Interviewer: The target is the divalent-cation tolerance protein CutA from Alcaligenes endophyticus: MADNEQKNSTYDFSLTINELDSNAVLLVMTTVPDMMLAKRIAHYIVEEGLAACANLGQVGLSMYMWQGELQGSEEVSLTFKTTVARVPELAERLRSLHPYELPELLCVPVLGGYASYIDWVRTSTAAS

The starting binder is a nanobody, numbered sequentially along its chain: EVQLVESGGGLVQAGGSLRLSCVASGIIPEDDTLAWYRQPPGNERDWVATIDEEYSDYADSVKGRFTVSRDNAKNTLYLQMNSLEPEDTATYYCWDFDNNIWGQGTLVTVSS

Backbone model:
Amino acid sequence: MADNEQKNSTYDFSLTINELDSNAVLLVMTTVPDMMLAKRIAHYIVEEGLAACANLGQVGLSMYMWQGELQGSEEVSLTFKTTVARVPELAERLRSLHPYELPELLCVPVLGGYASYIDWVRTSTAAS
Amino acid sequence: EVQLVESGGGLVQAGGSLRLSCVASGIIPEDDTLAWYRQPPGNERDWVATIDEEYSDYADSVKGRFTVSRDNAKNTLYLQMNSLEPEDTATYYCWDFDNNIWGQGTLVTVSS
Repeated sequence: MADNEQKNSTYDFSLTINELDSNAVLLVMTTVPDMMLAKRIAHYIVEEGLAACANLGQVGLSMYMWQGELQGSEEVSLTFKTTVARVPELAERLRSLHPYELPELLCVPVLGGYASYIDWVRTSTAAS
Repeated sequence: EVQLVESGGGLVQAGGSLRLSCVASGIIPEDDTLAWYRQPPGNERDWVATIDEEYSDYADSVKGRFTVSRDNAKNTLYLQMNSLEPEDTATYYCWDFDNNIWGQGTLVTVSS
């Protein structure tokens, strides 16, 4: 997604629902304009241990208001499964790889899941 | 350190053709992913086309009209633009994803 209108340029990765510690699992969501780029970004993020895995969507349409006009952009959704502890590093790496000046980056807490899967995400993203 | 310089922009009538070039000041590895983006006046930058060693892909709005290619011997990325429409008016930028280098842009104006 191109520019989002935000009054504050600083964002805070702390969560306000239920207590989350550094090992809590999150979905980190962004979009990119094409599948070739999506694959390259996902490769680097997962290889570097910043996320346990990446889910790549098909090309879809994003619609939004920009400067008073309704606009549409073709985008591929990227969803990373990672932990709270890794989010700052993941966010910075994603910004360095992303073609937009202000890329979408949204974090969604995972309420729960199969214990072995949750453990796998934690171990896959643990600091070496 | 490697710089990308676009050229070939200009004023063209609707229905016309134009070929943009993006020349690198140094060697671009053959397996780098390269792209063209464009920024219409007063709007955000839009993706146009991406090319790597094996594949190319295009935004729906330009499919069938634009062709991206590269000449590795000349360190040059090209965008052949046919059947131009006024909506193609924009500043066109080339981008090397692997090195995160953007060109300065070349203006294309398509008159009706």

Designer: All structures and binding outcomes here are predictions, with no measurements behind them.

Interviewer: What do the binder swaps I51P in CDR2 and F97K in CDR3 do?

Designer: They bring a large predicted loss. Ile51 only grazes the target's Met36, but Phe97 nestles among the target's helical residues Leu37, Arg40, Ile41, Tyr44 and Leu97. The variant cannot be placed reliably. Lysine probably suits that greasy patch beside an arginine poorly, and proline may distort the binder's backbone.

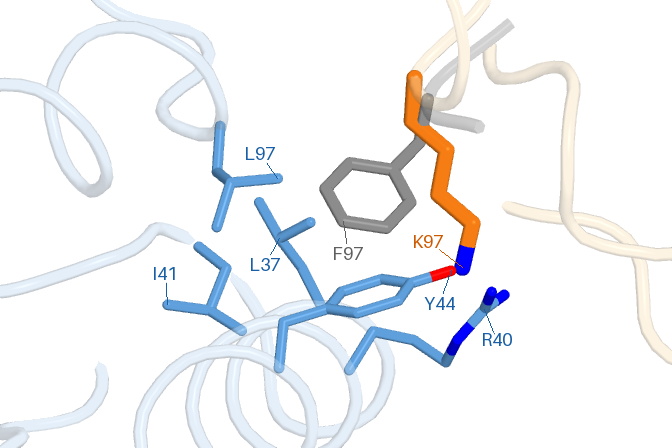
F97K overlaid on the earlier pose near target Leu37, Arg40, Ile41, Tyr44 and Leu97, with the old side chain gray, the new orange and target residues blue. Each close-up shows one of several predicted models, with close polar atoms joined by dashes; a bond that most other predictions lack is treated as absent in the text.

Interviewer: And S56W with W95Q?

Designer: That is computed to be strongly unfavorable, with no dependable binding mode. Ser56 merely brushes target Met36, whereas Trp95 in CDR3 lies against the target's Leu37, His98 and Pro99. Glutamine likely cannot replace that broad ring, though added bulk at 56 could also hurt.

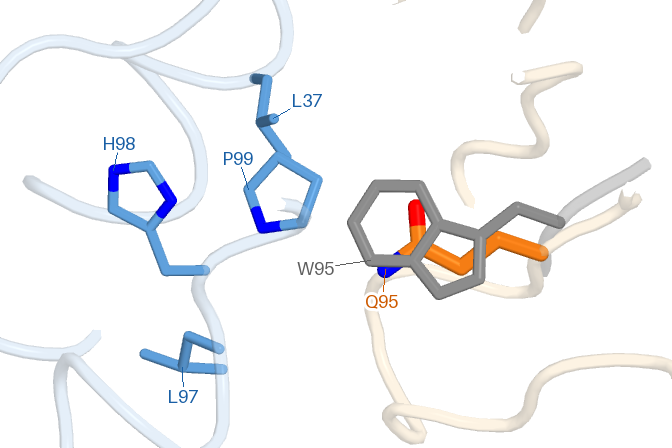
W95Q beside target Leu37, Leu97, His98 and Pro99.

Interviewer: What about D31L in CDR1 and Y55F in CDR2?

Designer: Predicted binding is essentially unchanged. Either ring at 55 rests on target Met36, so the hydroxyl seems dispensable. Leu31 gives up a faint contact with target Arg40, while the binder's Asp32 gains a salt bridge to it. Neither swap is kept.

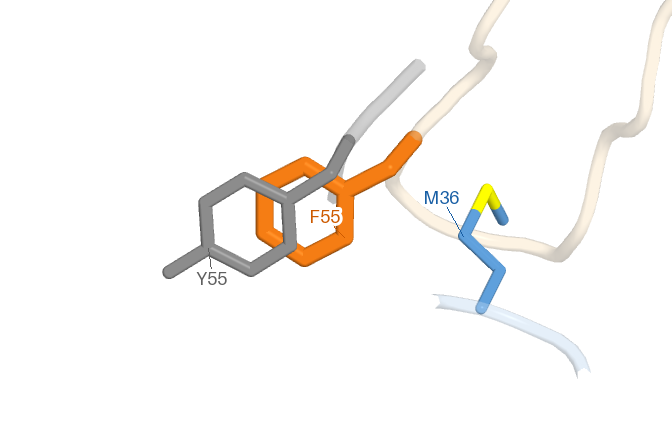
Y55F beside target Met36.

Interviewer: How does T33E with D52L fare?

Designer: It is a predicted loss. Thr33 hydrogen-bonds to target Arg40, and Asp52 leans on target Met36. Glutamate might seem a natural partner for arginine, but the variant's placement is uncertain, so contacts cannot explain the result.

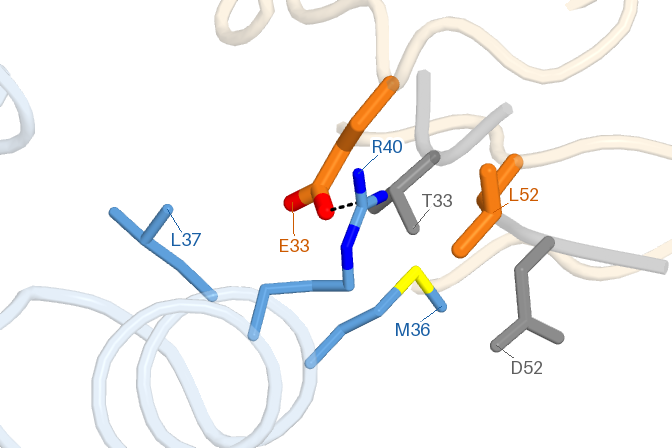
T33E and D52L near target Met36, Leu37 and Arg40.

Interviewer: S56T and N99L?

Designer: The pair is computed to be unfavorable. Ser56 hardly reaches target Met36, and Asn99 has no consistent partner. With no trustworthy model of the new complex, the cause is unclear.

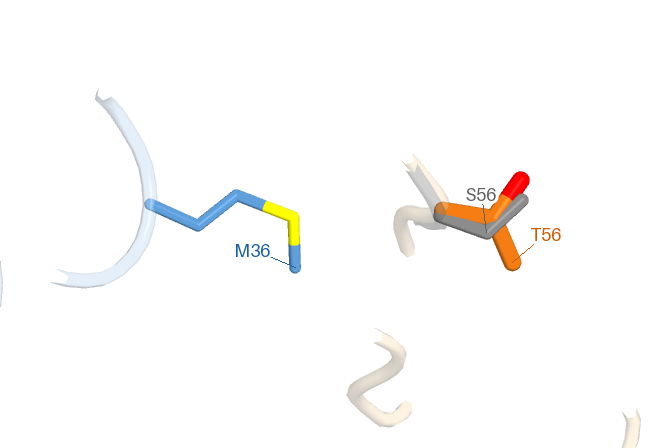
S56T overlaid on the earlier pose near target Met36.

Interviewer: What comes of S56D with F97N?

Designer: A large predicted loss, and no settled pose. Small, polar asparagine probably cannot cover the helical patch that Phe97 occupies, although the new charge at 56, near target Met36, may contribute.

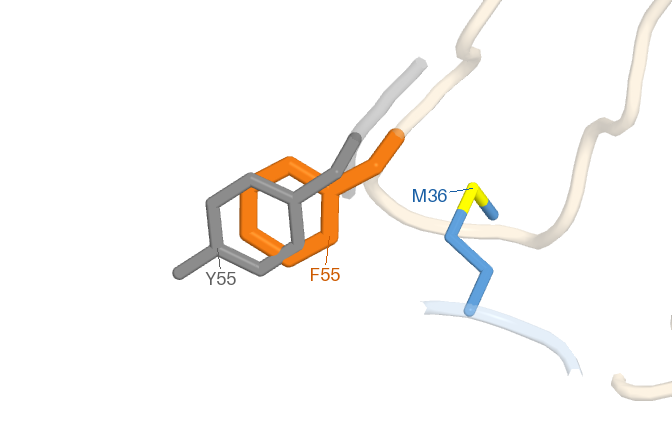
Y55F beside target Met36.

Interviewer: And D31E with Y55F?

Designer: That is computed to be neutral. Glu31 skims target Arg40 as aspartate does, and Phe55 still meets target Met36. The binder's Glu44 loses its hydrogen bond to target Tyr64 without evident net cost. This step and the Y55F swap belong just before S56D with F97N in order; both steps are compared with the starting design, which remains the running best.

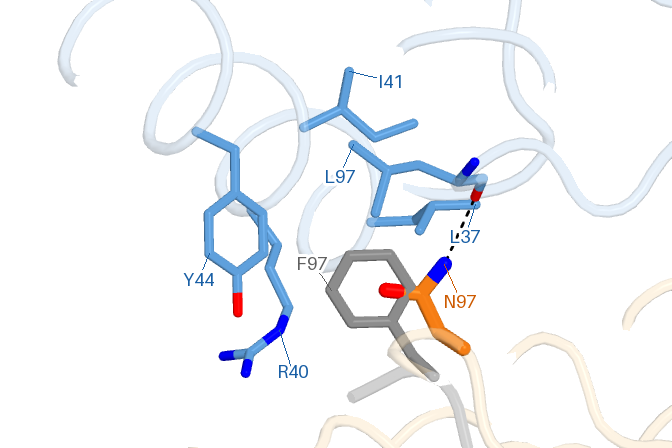
F97N among target Leu37, Arg40, Ile41, Tyr44 and Leu97.

Interviewer: What about D57S with F97M?

Designer: This step is a predicted gain and becomes the running best. Asp57 only grazes target Met36, whereas Ser57 hydrogen-bonds to target Asp34, perhaps also easing repulsion between acids. Flexible, nonpolar Met97 keeps phenylalanine's partners. The binder's Trp95 and Asn100 add packing against target Leu97 and Ser96 respectively, while hydrogen bonds from its Thr33 to target Arg40 and its Asn43 to target Gln71 disappear. Either swap could be responsible.

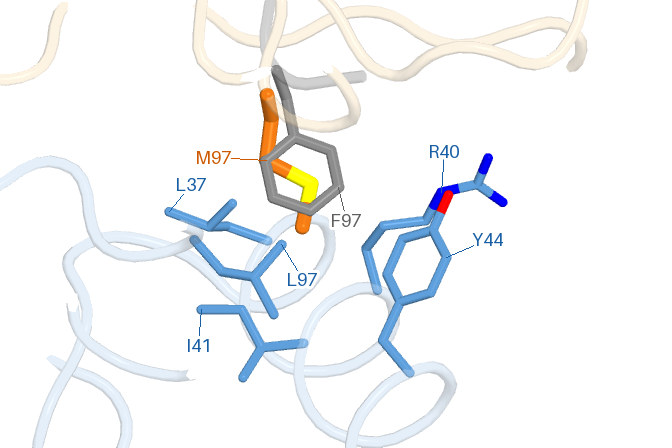
F97M among target Leu37, Arg40, Ile41, Tyr44 and Leu97.

Interviewer: Then D32N and S57N?

Designer: They are computed to be favorable, and both carry forward. Asn57 keeps the bond to target Asp34 and also reaches target Met36, while position 32 still only skirts target Arg40. The longer side chain at 57 is a plausible cause, though it is not tested alone.

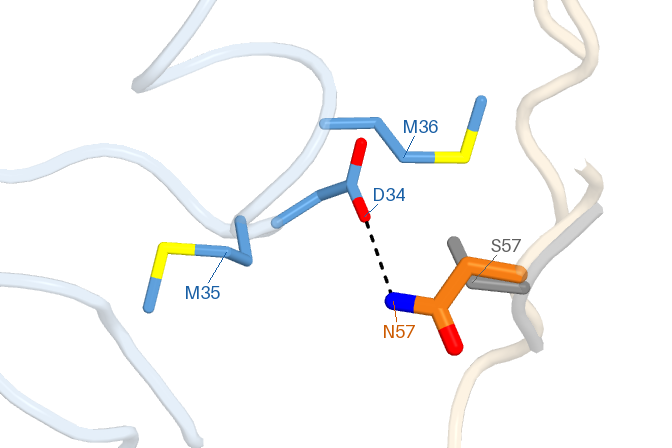
S57N beside target Asp34, Met35 and Met36.

Interviewer: What happens with D52N and D98G?

Designer: The predicted loss is large. In the running best, Asp98 forms a salt bridge with target Arg40 and both hydrogen-bonds to and lies against target Tyr44; Asp52 touches target Met36. The variant has no reliable placement. Removing both acids probably leaves that arginine poorly complemented, and glycine may loosen CDR3.

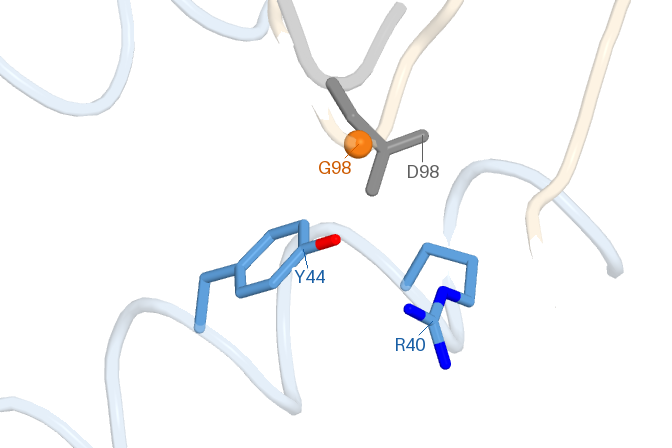
D98G beside target Arg40 and Tyr44.

Interviewer: And N57H with M97F?

Designer: That is computed to be strongly unfavorable, although both positions keep their partners. Elsewhere, Trp95 loses contact with the target's Leu97 and His98, and target Arg40 trades a hydrogen bond with the binder's Asp31 backbone for one with Thr33. The rigid rings may shift the fit, but the contacts only partly explain so large a drop.

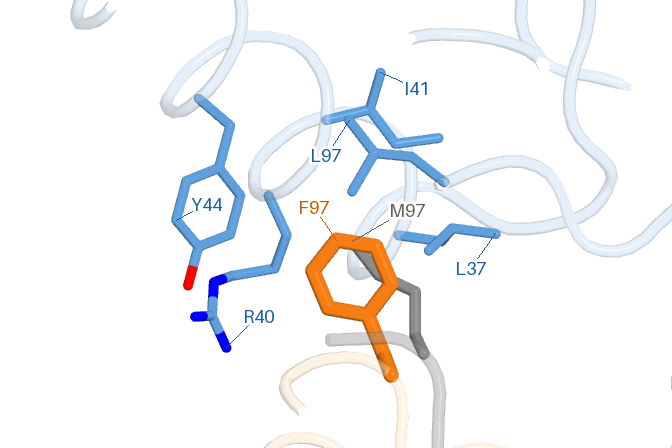
M97F among target Leu37, Arg40, Ile41, Tyr44 and Leu97.

Interviewer: How about T50E and Y55D?

Designer: They give a large predicted loss and an unresolved pose. Thr50 hydrogen-bonds to target Asp34 and, like Tyr55, presses against target Met36. The new acids would plausibly repel the aspartate and cover the methionine poorly.

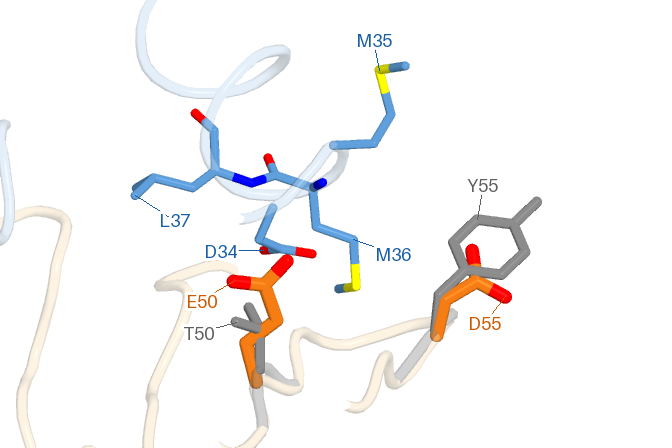
T50E and Y55D overlaid on the earlier pose near target Asp34, Met35, Met36 and Leu37.

Interviewer: T33L with D98E?

Designer: A predicted gain makes this the running best. Thr33 by now scarcely meets target Arg40, whereas Leu33 fits against the target's Met36, Leu37 and Arg40. Glu98 preserves aspartate's interactions with target Arg40 and Tyr44, and the binder's Asp52 gains a salt bridge to that arginine. Extra nonpolar burial and better charge pairing may both help.

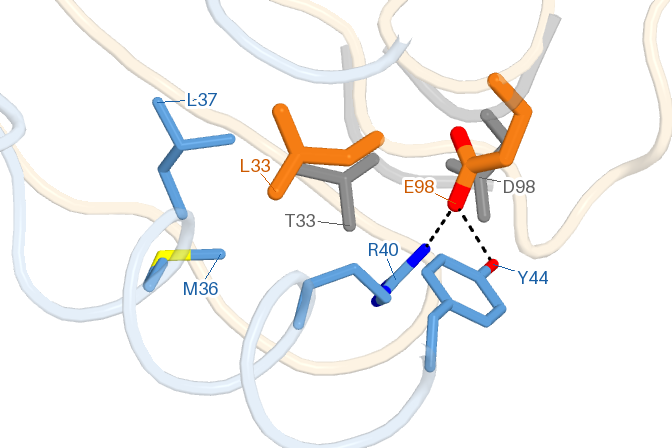
D98E and T33L near target Met36, Leu37, Arg40 and Tyr44.

Interviewer: What do L33F and T50I do?

Designer: They are computed to be strongly unfavorable. Phe33 keeps leucine's partners, while Ile50 contacts target Asp34 and Leu37 without threonine's hydrogen bond. The binder's Tyr37, Glu44 and Asn57 lose packing against target Pro33, Tyr64 and Met36 respectively. The missing hydroxyl, the added bulk or both may unsettle the interface.

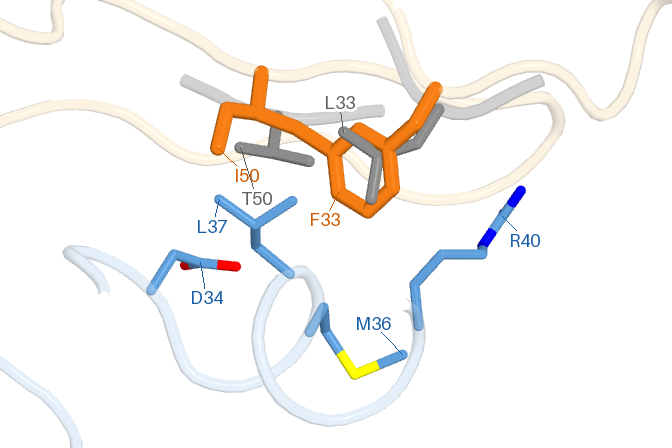
L33F and T50I near target Asp34, Met36, Leu37 and Arg40.

Interviewer: And W95V with M97F?

Designer: That brings a large predicted loss. Trp95 spans the target's Leu37, Leu97, His98 and Pro99, but valine makes no lasting contact. Phe97 reaches only target Leu37 and Pro99, leaving most of methionine's patch, and Asn100 loses its bond to the backbone of target Ser96. The tryptophan may help hold CDR3 in place.

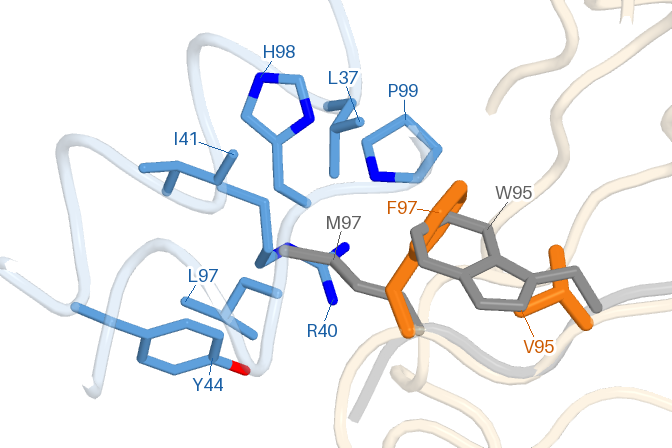
M97F and W95V near target Leu37, Arg40, Ile41, Tyr44, Leu97, His98 and Pro99.

Interviewer: How does T50K with I51Q fare?

Designer: It is computed to be highly unfavorable, leaving no credible pose. Lysine could in principle pair with target Asp34, but may be too long for threonine's place beside target Met36. Ile51 hardly touches the target, so replacing it might instead disturb the binder's fold.

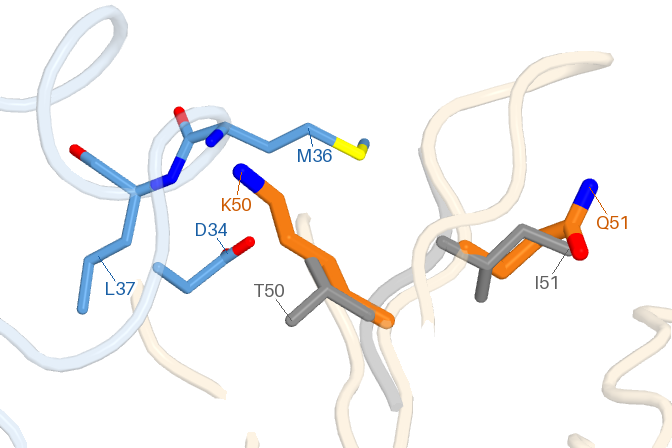
T50K and I51Q overlaid on the earlier pose near target Asp34, Met36 and Leu37.

Interviewer: What about E98W and N100G?

Designer: The result is a predicted loss. Trp98 still lies against target Tyr44 but forfeits the hydrogen bond to it and the salt bridge to target Arg40. Gly100 retains only a glancing contact with target Ser96, without asparagine's hydrogen bond. Packing apparently cannot replace those polar links.

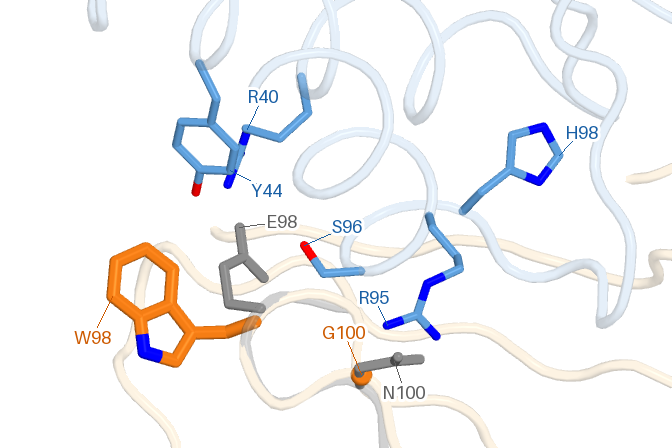
E98W and N100G near target Arg40, Tyr44, Arg95, Ser96 and His98.

Interviewer: D52E with N100L?

Designer: This step is computed to be unfavorable. Glu52 keeps the salt bridge but shifts its packing from target Met36 to target Arg40. Leu100 loses the hydrogen bond to target Ser96. The binder's Leu33 and Tyr55 also come off that methionine, and its Glu44 stops packing against target Tyr64, suggesting a wider shift in fit.

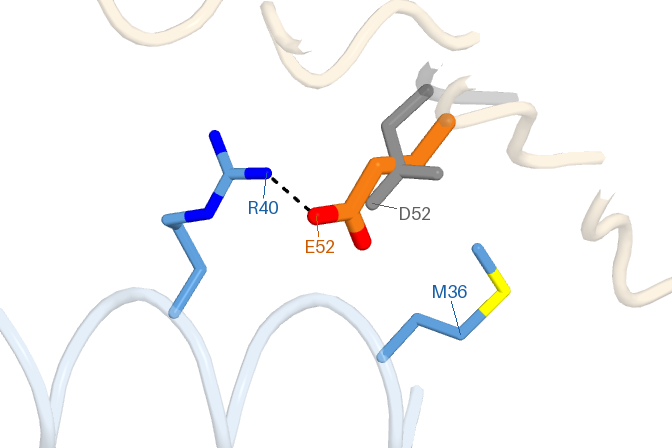
D52E beside target Met36 and Arg40.

Interviewer: And Y55V with W95R?

Designer: A large predicted loss follows, with no convincing placement. Valine probably covers target Met36 less well than a ring, and arginine puts a charge where tryptophan meets the largely nonpolar surface around target Leu37 and Pro99.

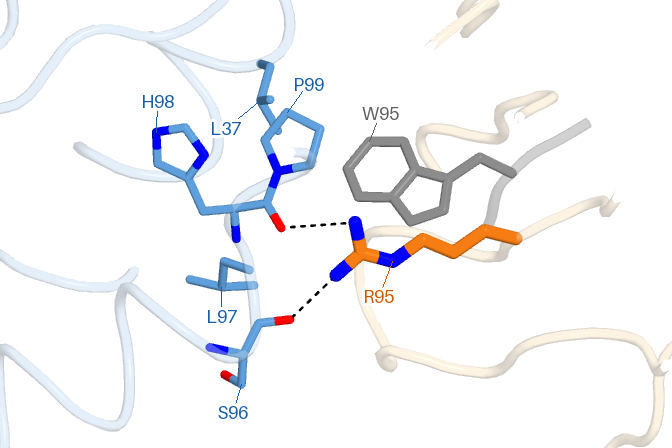
W95R near target Leu37, Ser96, Leu97, His98 and Pro99.

Interviewer: Which design is best overall?

Designer: The one carrying D32N, T33L, D57N, F97M and D98E, a large predicted gain over the start with a confidently modelled interface: EVQLVESGGGLVQAGGSLRLSCVASGIIPEDNLLAWYRQPPGNERDWVATIDEEYSNYADSVKGRFTVSRDNAKNTLYLQMNSLEPEDTATYYCWDMENNIWGQGTLVTVSS

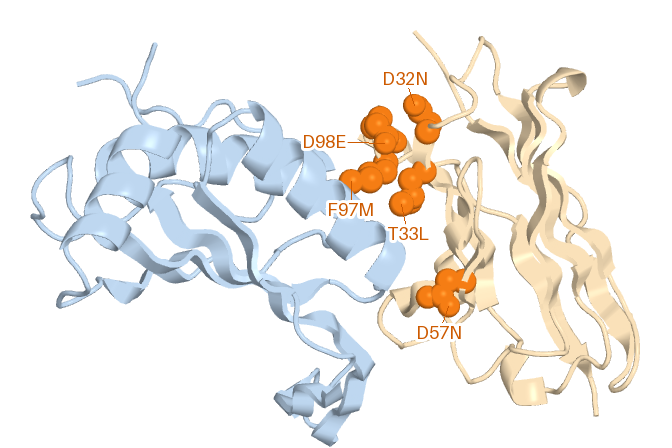
The final complex, with the target pale blue, the binder pale orange and side chains that differ from the start as orange spheres.

Interviewer: What does this target want from a binder?

Designer: The swaps come in pairs, so individual preferences are inferences. The predictions favor a nonpolar core over the target's helices: tryptophan at binder position 95, methionine at 97 and leucine at 33. Around target Asp34 and Met36, they favor compact, neutral hydrogen-bonders, Thr50 and Asn57, plus an aromatic ring at 55. The binder's acids Asp52 and Glu98 pair with target Arg40, and its Asn100 bonds to the backbone of target Ser96. Its framework residues Tyr37, Trp47 and Trp102 cover target Pro33 and Pro99, though they are never varied.

The predictions disfavor shrinking or charging position 95, polar residues at 97, larger or charged ones at 50, and giving up the acid at 98 or the hydrogen bond at 100.